User: What surface does this antibody Fv cover on its target, a Bacteroidales peptidase S24/S26A/S26B/S26C domain-containing protein?

Target: MQCCCYLRFVTIRAGGRSMINRNVPERSINDRDIVGCRIVTSRSHVCWGEVYALATYDGIMIKKIEESDKEGCIKCIPFNNEEGFNPYDVPVNEIYDWALVVGVVSVKAWI

Starting Fv: VH: EVQLQESGPGLVKPSETLSLTCTVSGDSISSYTWNWIRQPPGRALEWMGYIRSGGSTNYSLSLRSRITISRDTSKNQYSLRLSSVTAADTAMYYCALRLHSTGLPGYWGQGTTVTVSS VL: DIVLTQSPSSLSASVGDRVTITCRASESLEFGSVAHLHWFQQKPGKAPKLLIYLASRLLSGVPSRFSGSGSGTDFTLTISSLQPEDFATYYCQQAFGERSTFGQGTKLEIK

Modelled complex:
């Protein structure tokens, strides 16, 4: 229950299919959705089981996070359990910034 | 150390599929994020897409409808397929790990030229 | 996609000169505490080489005459005293969203 960042918000546009789950469409994040995030300033109070935007060298990824058995890592879990998406560990020292996903807006193209 | 080597046909006919493989040695393909980047002759670098350690992919918007990046962990390889190619796809193609974890320099293959011509 | 516009497109300079290259993004590249902008050097016939990551962080082994600065949408690569080996093409790259892009490049030539 302790998610501490109330004052800094950012939006990003989601990419890829890793957060699409056809069994839970209301919780899916589709390609090109606008994702609202609350910036987290403390890394000691992670909301395990929640969806985060994680800033890394290779871009910002959106994944559900869980504790990892591997020391110094978190486990990133794609919501899509099909199409070759699998959970994987990410070293915490490769994550430069964390943001809790607080909302998703699906954008329909109106050419 | 980590080494990347591109391989595949240097000549592809228009409308066909360009297919390249990157062989990785010195570390596991199951770790890190692996990229494909191309450069048409005399032109700017173009990021094409990547595959992450968990298998998730992301592609540039302009190529999204024609590109697939996949991997074969048993051979420690990842691959690029680009369908319906035209002369505009003529370029030097690189596989790359742009930044190795924990501050190590990124690694790039030497590149392979692919020409799209009849 | 986020457009990166480099300025100038080409530049002639002499050994010992201070050189400044700019990169302007169509959207802010800041997420949390860092900006997701990287600088590469490319010499003819060679693969690009990372110089600066996250706007201002110098990669190990890169000479200290290279520096990066900037925030938001405006970024600068500076070479404080140009050396013969610095004549190359320089690219900025953004990794803010899950879809990366490069700038058009800045060619640095000997005067």

Model: It covers a hydrophobic patch around V10, I12 and I60, the adjoining Y57 and D58, and a rim including D31, N86, E94 and Y96. All structures and binding changes here are computed, not measured in a lab. Numbering is sequential along each chain. Binder residues are marked heavy or light; unmarked ones are the target's.

User: Do heavy R52G, G54Y and L99W compromise binding relative to the starting design, our first parent?

Model: Yes, they are predicted to. In the parent, heavy R52 lies against M61, heavy G54 shares a backbone hydrogen bond with N86, and heavy L99 touches Y57. The candidate cannot be placed reliably, so the cause is unclear.

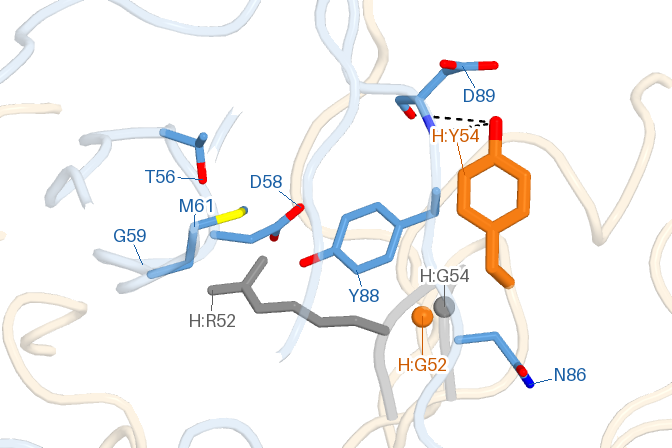
Heavy G54Y and R52G near target D58, M61 and N86, with old side chains gray, new ones orange and target residues blue. The close-ups each come from a single predicted structure, whose polar contacts are dashed; the description keeps to bonds found in a majority of the models.

User: What is your best estimate for heavy R52L and T102I with light A95P?

Model: Much weaker binding, by this estimate, with no dependable pose. Heavy T102 has no steady partner in the parent, while light A95 skims the Y57 to I60 stretch. Proline could distort CDR-L3, but heavy R52 is also gone.

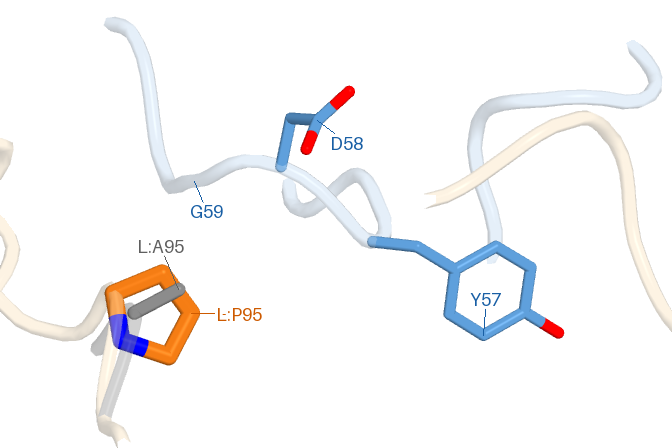
Light A95P beside target Y57, D58 and G59.

User: Is binding impaired by light F96L, E98Q and R99F?

Model: No, it's predicted to be preserved, and the parent stays. In CDR-L3, light L96 keeps I60 but loses I12, and light Q98 settles against A14 and G15. Light F99 trades a salt bridge with D31 for packing on R13 and G15. Gains and losses may cancel.

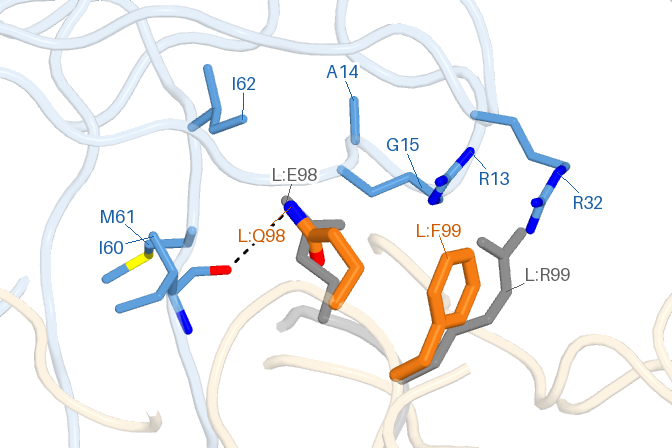
Light E98Q and R99F among target R13, A14, G15 and R32.

User: Do heavy R52K, S53I and G54V compromise binding?

Model: Yes, severely, in the prediction, and no reliable pose emerges. The parent's CDR-H2 meets M61 and N86 and brushes Y88. Adjacent branched side chains may strain a turn that relies on glycine, though the lysine could also contribute.

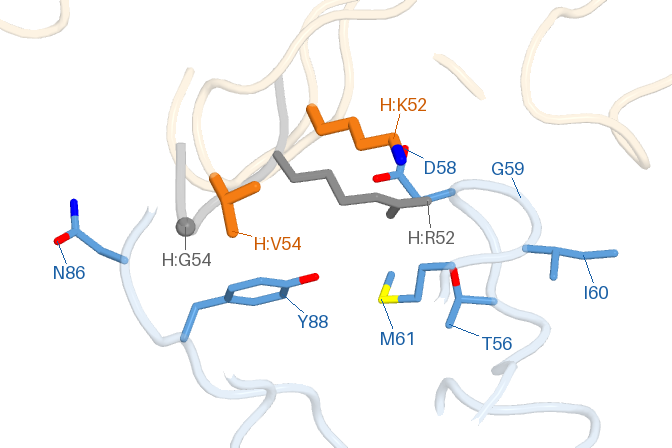
Heavy G54V and R52K near target M61, N86 and Y88.

User: Does light L54F strengthen, weaken or preserve binding?

Model: Strengthens, by this estimate. Leucine at this CDR-L2 position reaches Y96, while phenylalanine touches both Y96 and Y57. Its broad ring probably suits the space by the two tyrosines. This becomes the parent.

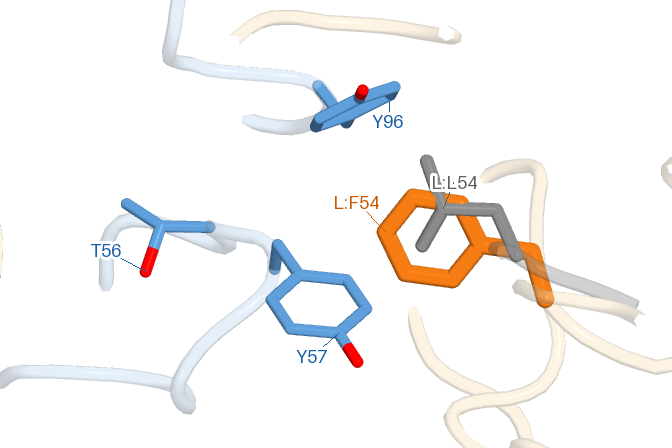
Light L54F with target Y57 and Y96.

User: Is binding impaired by heavy L99V with light F31L and R99L?

Model: No, it's modelled as about equal, so the parent stays. Heavy V99 still touches Y57. Light L31 covers less of the hydrophobic patch, losing I12, A55 and A99, and the salt bridges from light R99 to D31 and heavy R98 to D58 disappear. New CDR-H2 contacts with G16, I60 and Y88 may compensate.

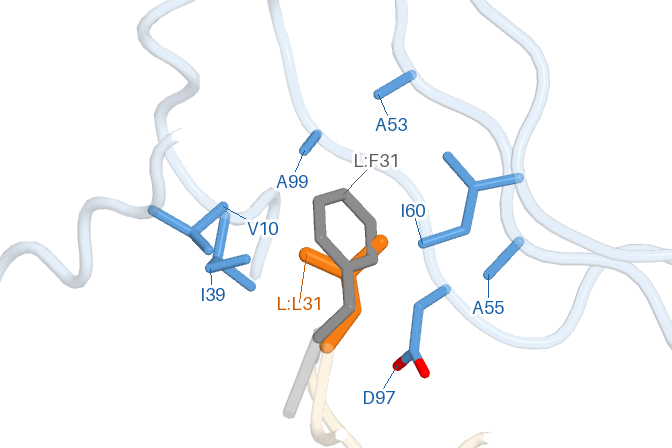
Light F31L against target V10, I39, A55 and I60.

User: Do heavy N58D with light H36S and F54L compromise binding?

Model: Yes, predicted binding falls. Light S36 loses the histidine's contacts with A55 and I60, and light L54 gives up Y57, as does light L50. Heavy 58 only grazes G16 either way, so the lost packing is the likelier cause.

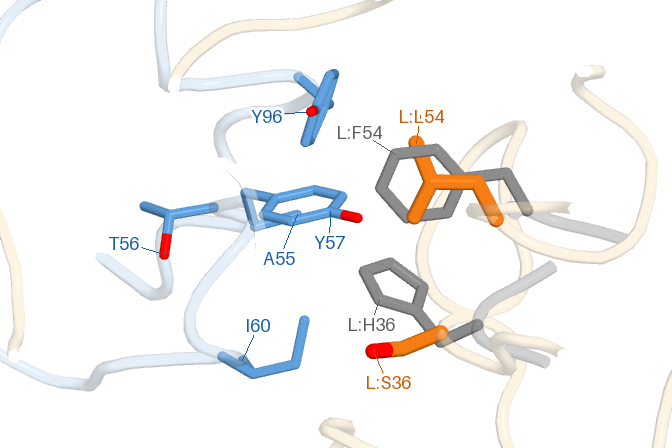
Light F54L and H36S near target A55, Y57, I60 and Y96.

User: How would you estimate heavy H100F and G106Y with light R99F?

Model: As strengthening binding, and all three enter the parent. Two CDR-H3 positions without steady contacts gain them: heavy F100 meets V90, P91 and E94, and heavy Y106 meets Y57, which heavy L99 releases. Light F99 drops the D31 salt bridge, while heavy S31 and T33 gain hydrogen bonds to D89 and D58. The added aromatic surface plausibly helps, but no mutation is isolated.

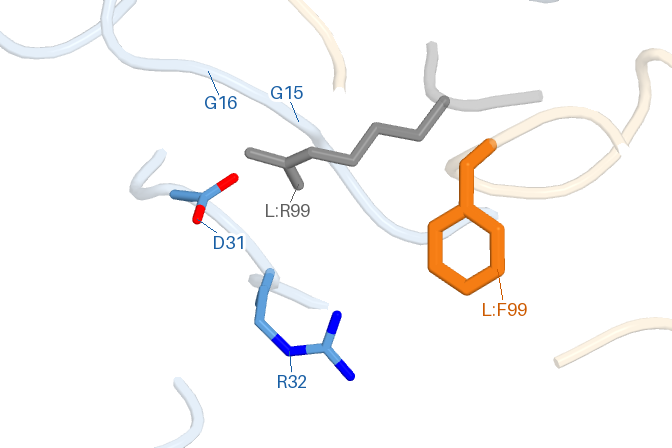
Light R99F near target G15, D31 and R32.

User: Is binding impaired by heavy S31I?

Model: Yes, impaired, according to the prediction. The CDR-H1 serine bonds to the backbone of D89, whereas isoleucine finds no steady partner. Heavy F100 and S101 also lose E94. A hydrophobic side chain seems to offer little to this acidic edge.

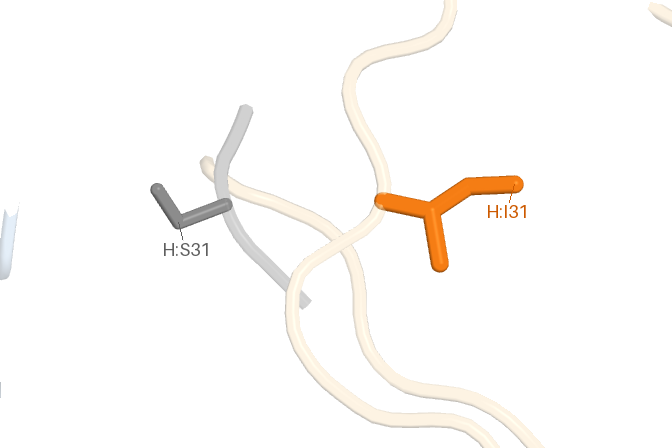
Heavy S31I, with the old binder laid onto the new pose and no target residue close enough to draw.

User: Does light G32V compromise binding?

Model: Yes, it is expected to. Valine packs against I39 and D97, which glycine only grazes, but neighboring light F31 loses I39. The added bulk may displace an existing contact in CDR-L1.

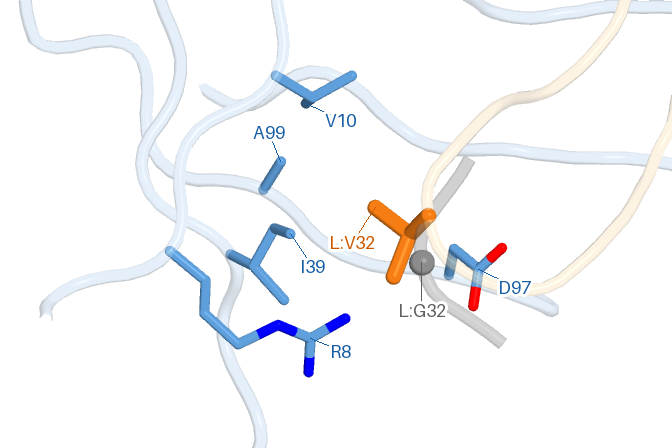
Light G32V near target V10, I39 and D97.

User: What is your estimate for heavy S31R and R98L with light F96A?

Model: Stronger binding, by this estimate, making this the parent. Heavy R31 forms a salt bridge with E94, while heavy L98 gives up the arginine's bridges to D58 and E94. Light A96 largely releases I60. The pose shifts: heavy F100 leaves V90 and P91, heavy Y32 meets D58, and heavy T33 adds hydrogen bonds to it. Smaller side chains may permit this reseating, but the credit cannot be divided.

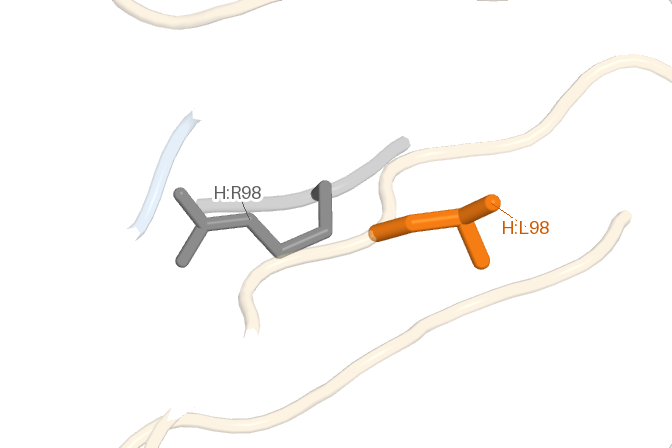
Heavy R98L, with the old binder laid onto the new pose and no target residue close enough to draw.

User: Is binding impaired by light F31Y, G32E and F99Y?

Model: Yes, greatly, in the prediction, with no trustworthy pose. The parent's light F31 sits in the hydrophobic patch, light G32 skims D97, and light F99 rests on R13 and R32. Burying a hydroxyl or placing an acid beside D97 could each be costly.

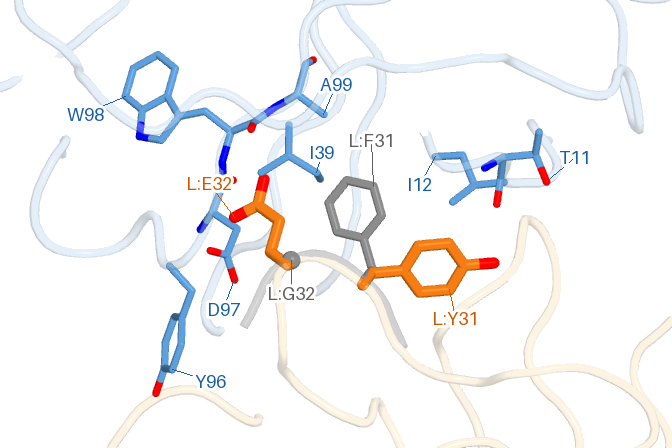
Light F31Y and G32E laid onto the parent's pose, near target I12, I39 and D97.

User: Do heavy L98I with light F31M and G32D compromise binding?

Model: Yes, the predicted loss is large, and the placement is uncertain. Heavy L98 only brushes Y57 and D58 in the parent. Light M31 removes the ring from the hydrophobic patch, but leucine there was tolerated in another combination, so I suspect the acid at light 32 more.

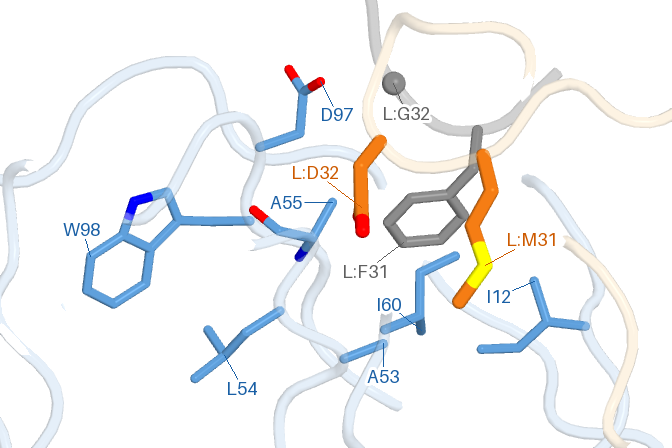
Light F31M and G32D laid onto the parent's pose, near target I12, I60 and D97.

User: Does light H36S alone strengthen, weaken or preserve binding?

Model: Weakens it sharply, by this estimate, leaving no dependable pose. The histidine rests on I60, and serine is probably too short to replace it. That fits the earlier candidate containing this mutation.

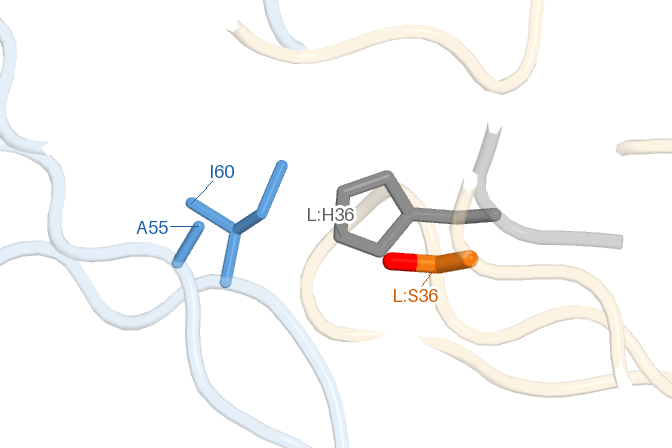
Light H36S beside target A55 and I60.

User: Is binding impaired by light A95P alone?

Model: Yes, heavily, as modelled. Both residues merely graze I60, so local contacts explain little. Heavy S101 gains Y96, but heavy R31 loses E94 and heavy Y32 and T33 lose contacts with D58. Proline may alter how the Fv sits.

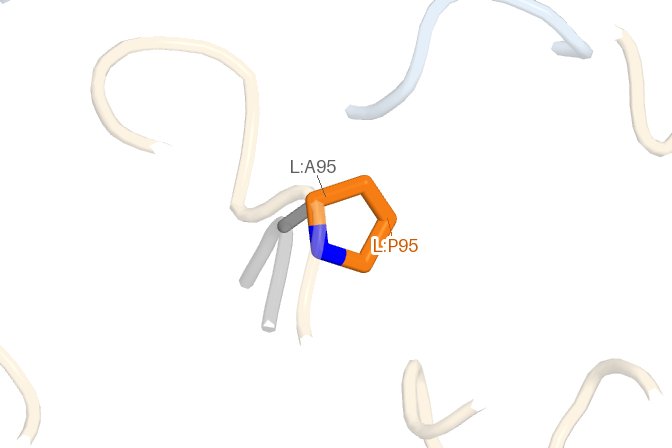
Light A95P, with no target residue close enough to draw.

User: Do heavy R31D and T33I with light A96Y compromise binding?

Model: Yes, predicted binding drops steeply. Heavy D31 loses the E94 salt bridge, and heavy I33 touches D58 without the threonine's hydrogen bonds. The pose shifts, and heavy R52 loses its bonds to the D58 and I60 backbone. Light Y96 gains packing on I60, apparently too little to offset these losses.

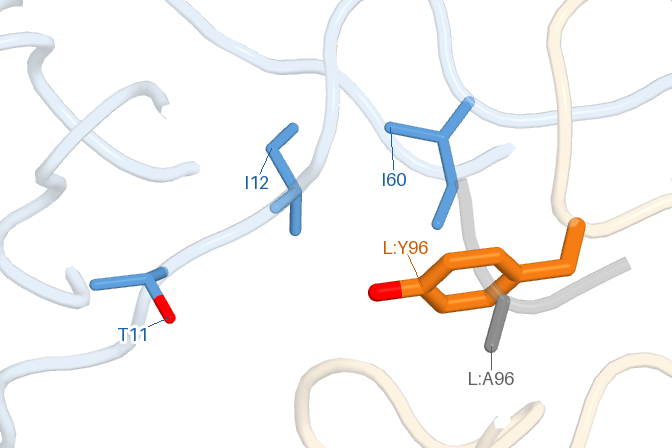
Light A96Y near target T11, I12 and I60.

User: And your estimate for heavy G55D, Y59L and L104F?

Model: Far weaker binding, by this estimate. In the parent, heavy G55 skims F85, the heavy Y59 backbone bonds to R32, and heavy L104 touches Y57. With no reliable pose for the candidate, the contacts cannot identify the cause.

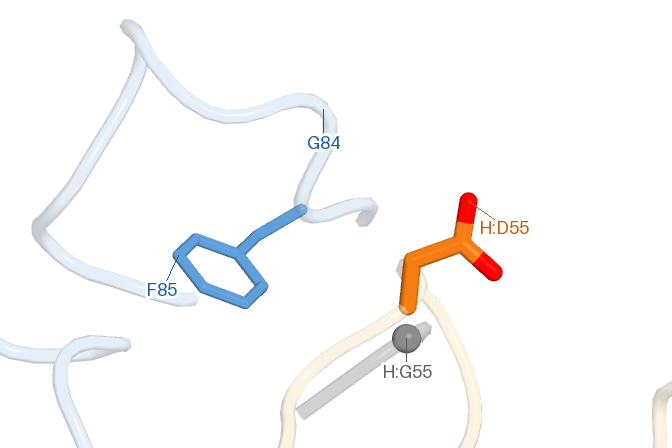
Heavy G55D laid onto the parent's pose, beside target G84 and F85.

User: Which design is best overall?

Model: The current parent, carrying heavy S31R, R98L, H100F and G106Y with light L54F, F96A and R99F. It is predicted to bind far better than the start, with a confidently modelled interface.

Final Fv: VH: EVQLQESGPGLVKPSETLSLTCTVSGDSISRYTWNWIRQPPGRALEWMGYIRSGGSTNYSLSLRSRITISRDTSKNQYSLRLSSVTAADTAMYYCALLLFSTGLPYYWGQGTTVTVSS VL: DIVLTQSPSSLSASVGDRVTITCRASESLEFGSVAHLHWFQQKPGKAPKLLIYFASRLLSGVPSRFSGSGSGTDFTLTISSLQPEDFATYYCQQAAGEFSTFGQGTKLEIK

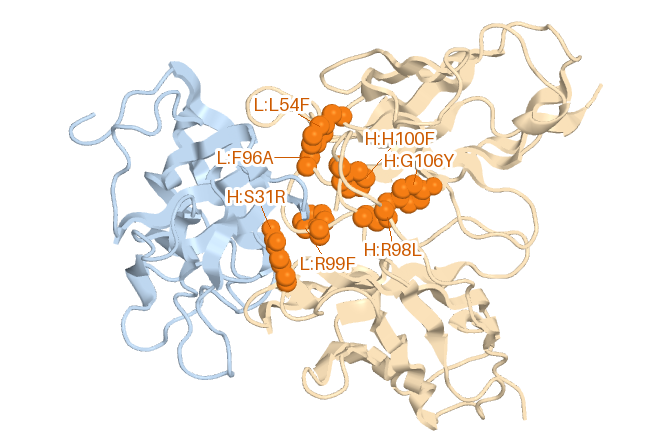
The final complex, with the target pale blue, the binder pale orange and side chains that differ from the start as orange spheres.

User: What does this target want from a binder?

Model: The predictions favor hydrophobic cover for V10, I12 and I60, supplied by light F31 with light H36 alongside, and an aromatic ring at light 54 by Y96. They favor polar partners for the acidic residues: heavy T33 for D58, heavy R31 for E94 and light S33 for D97. The best design also keeps heavy R52 against M61, heavy G54 bonded to N86 and CDR-H3 around Y57.

They disfavor serine at light 36, proline at light 95, isoleucine at heavy 31 and valine at light 32. Acids at light 32 or heavy 31, and replacements of heavy R52 or the CDR-H2 glycines, also look risky, though that evidence comes only from combined mutations.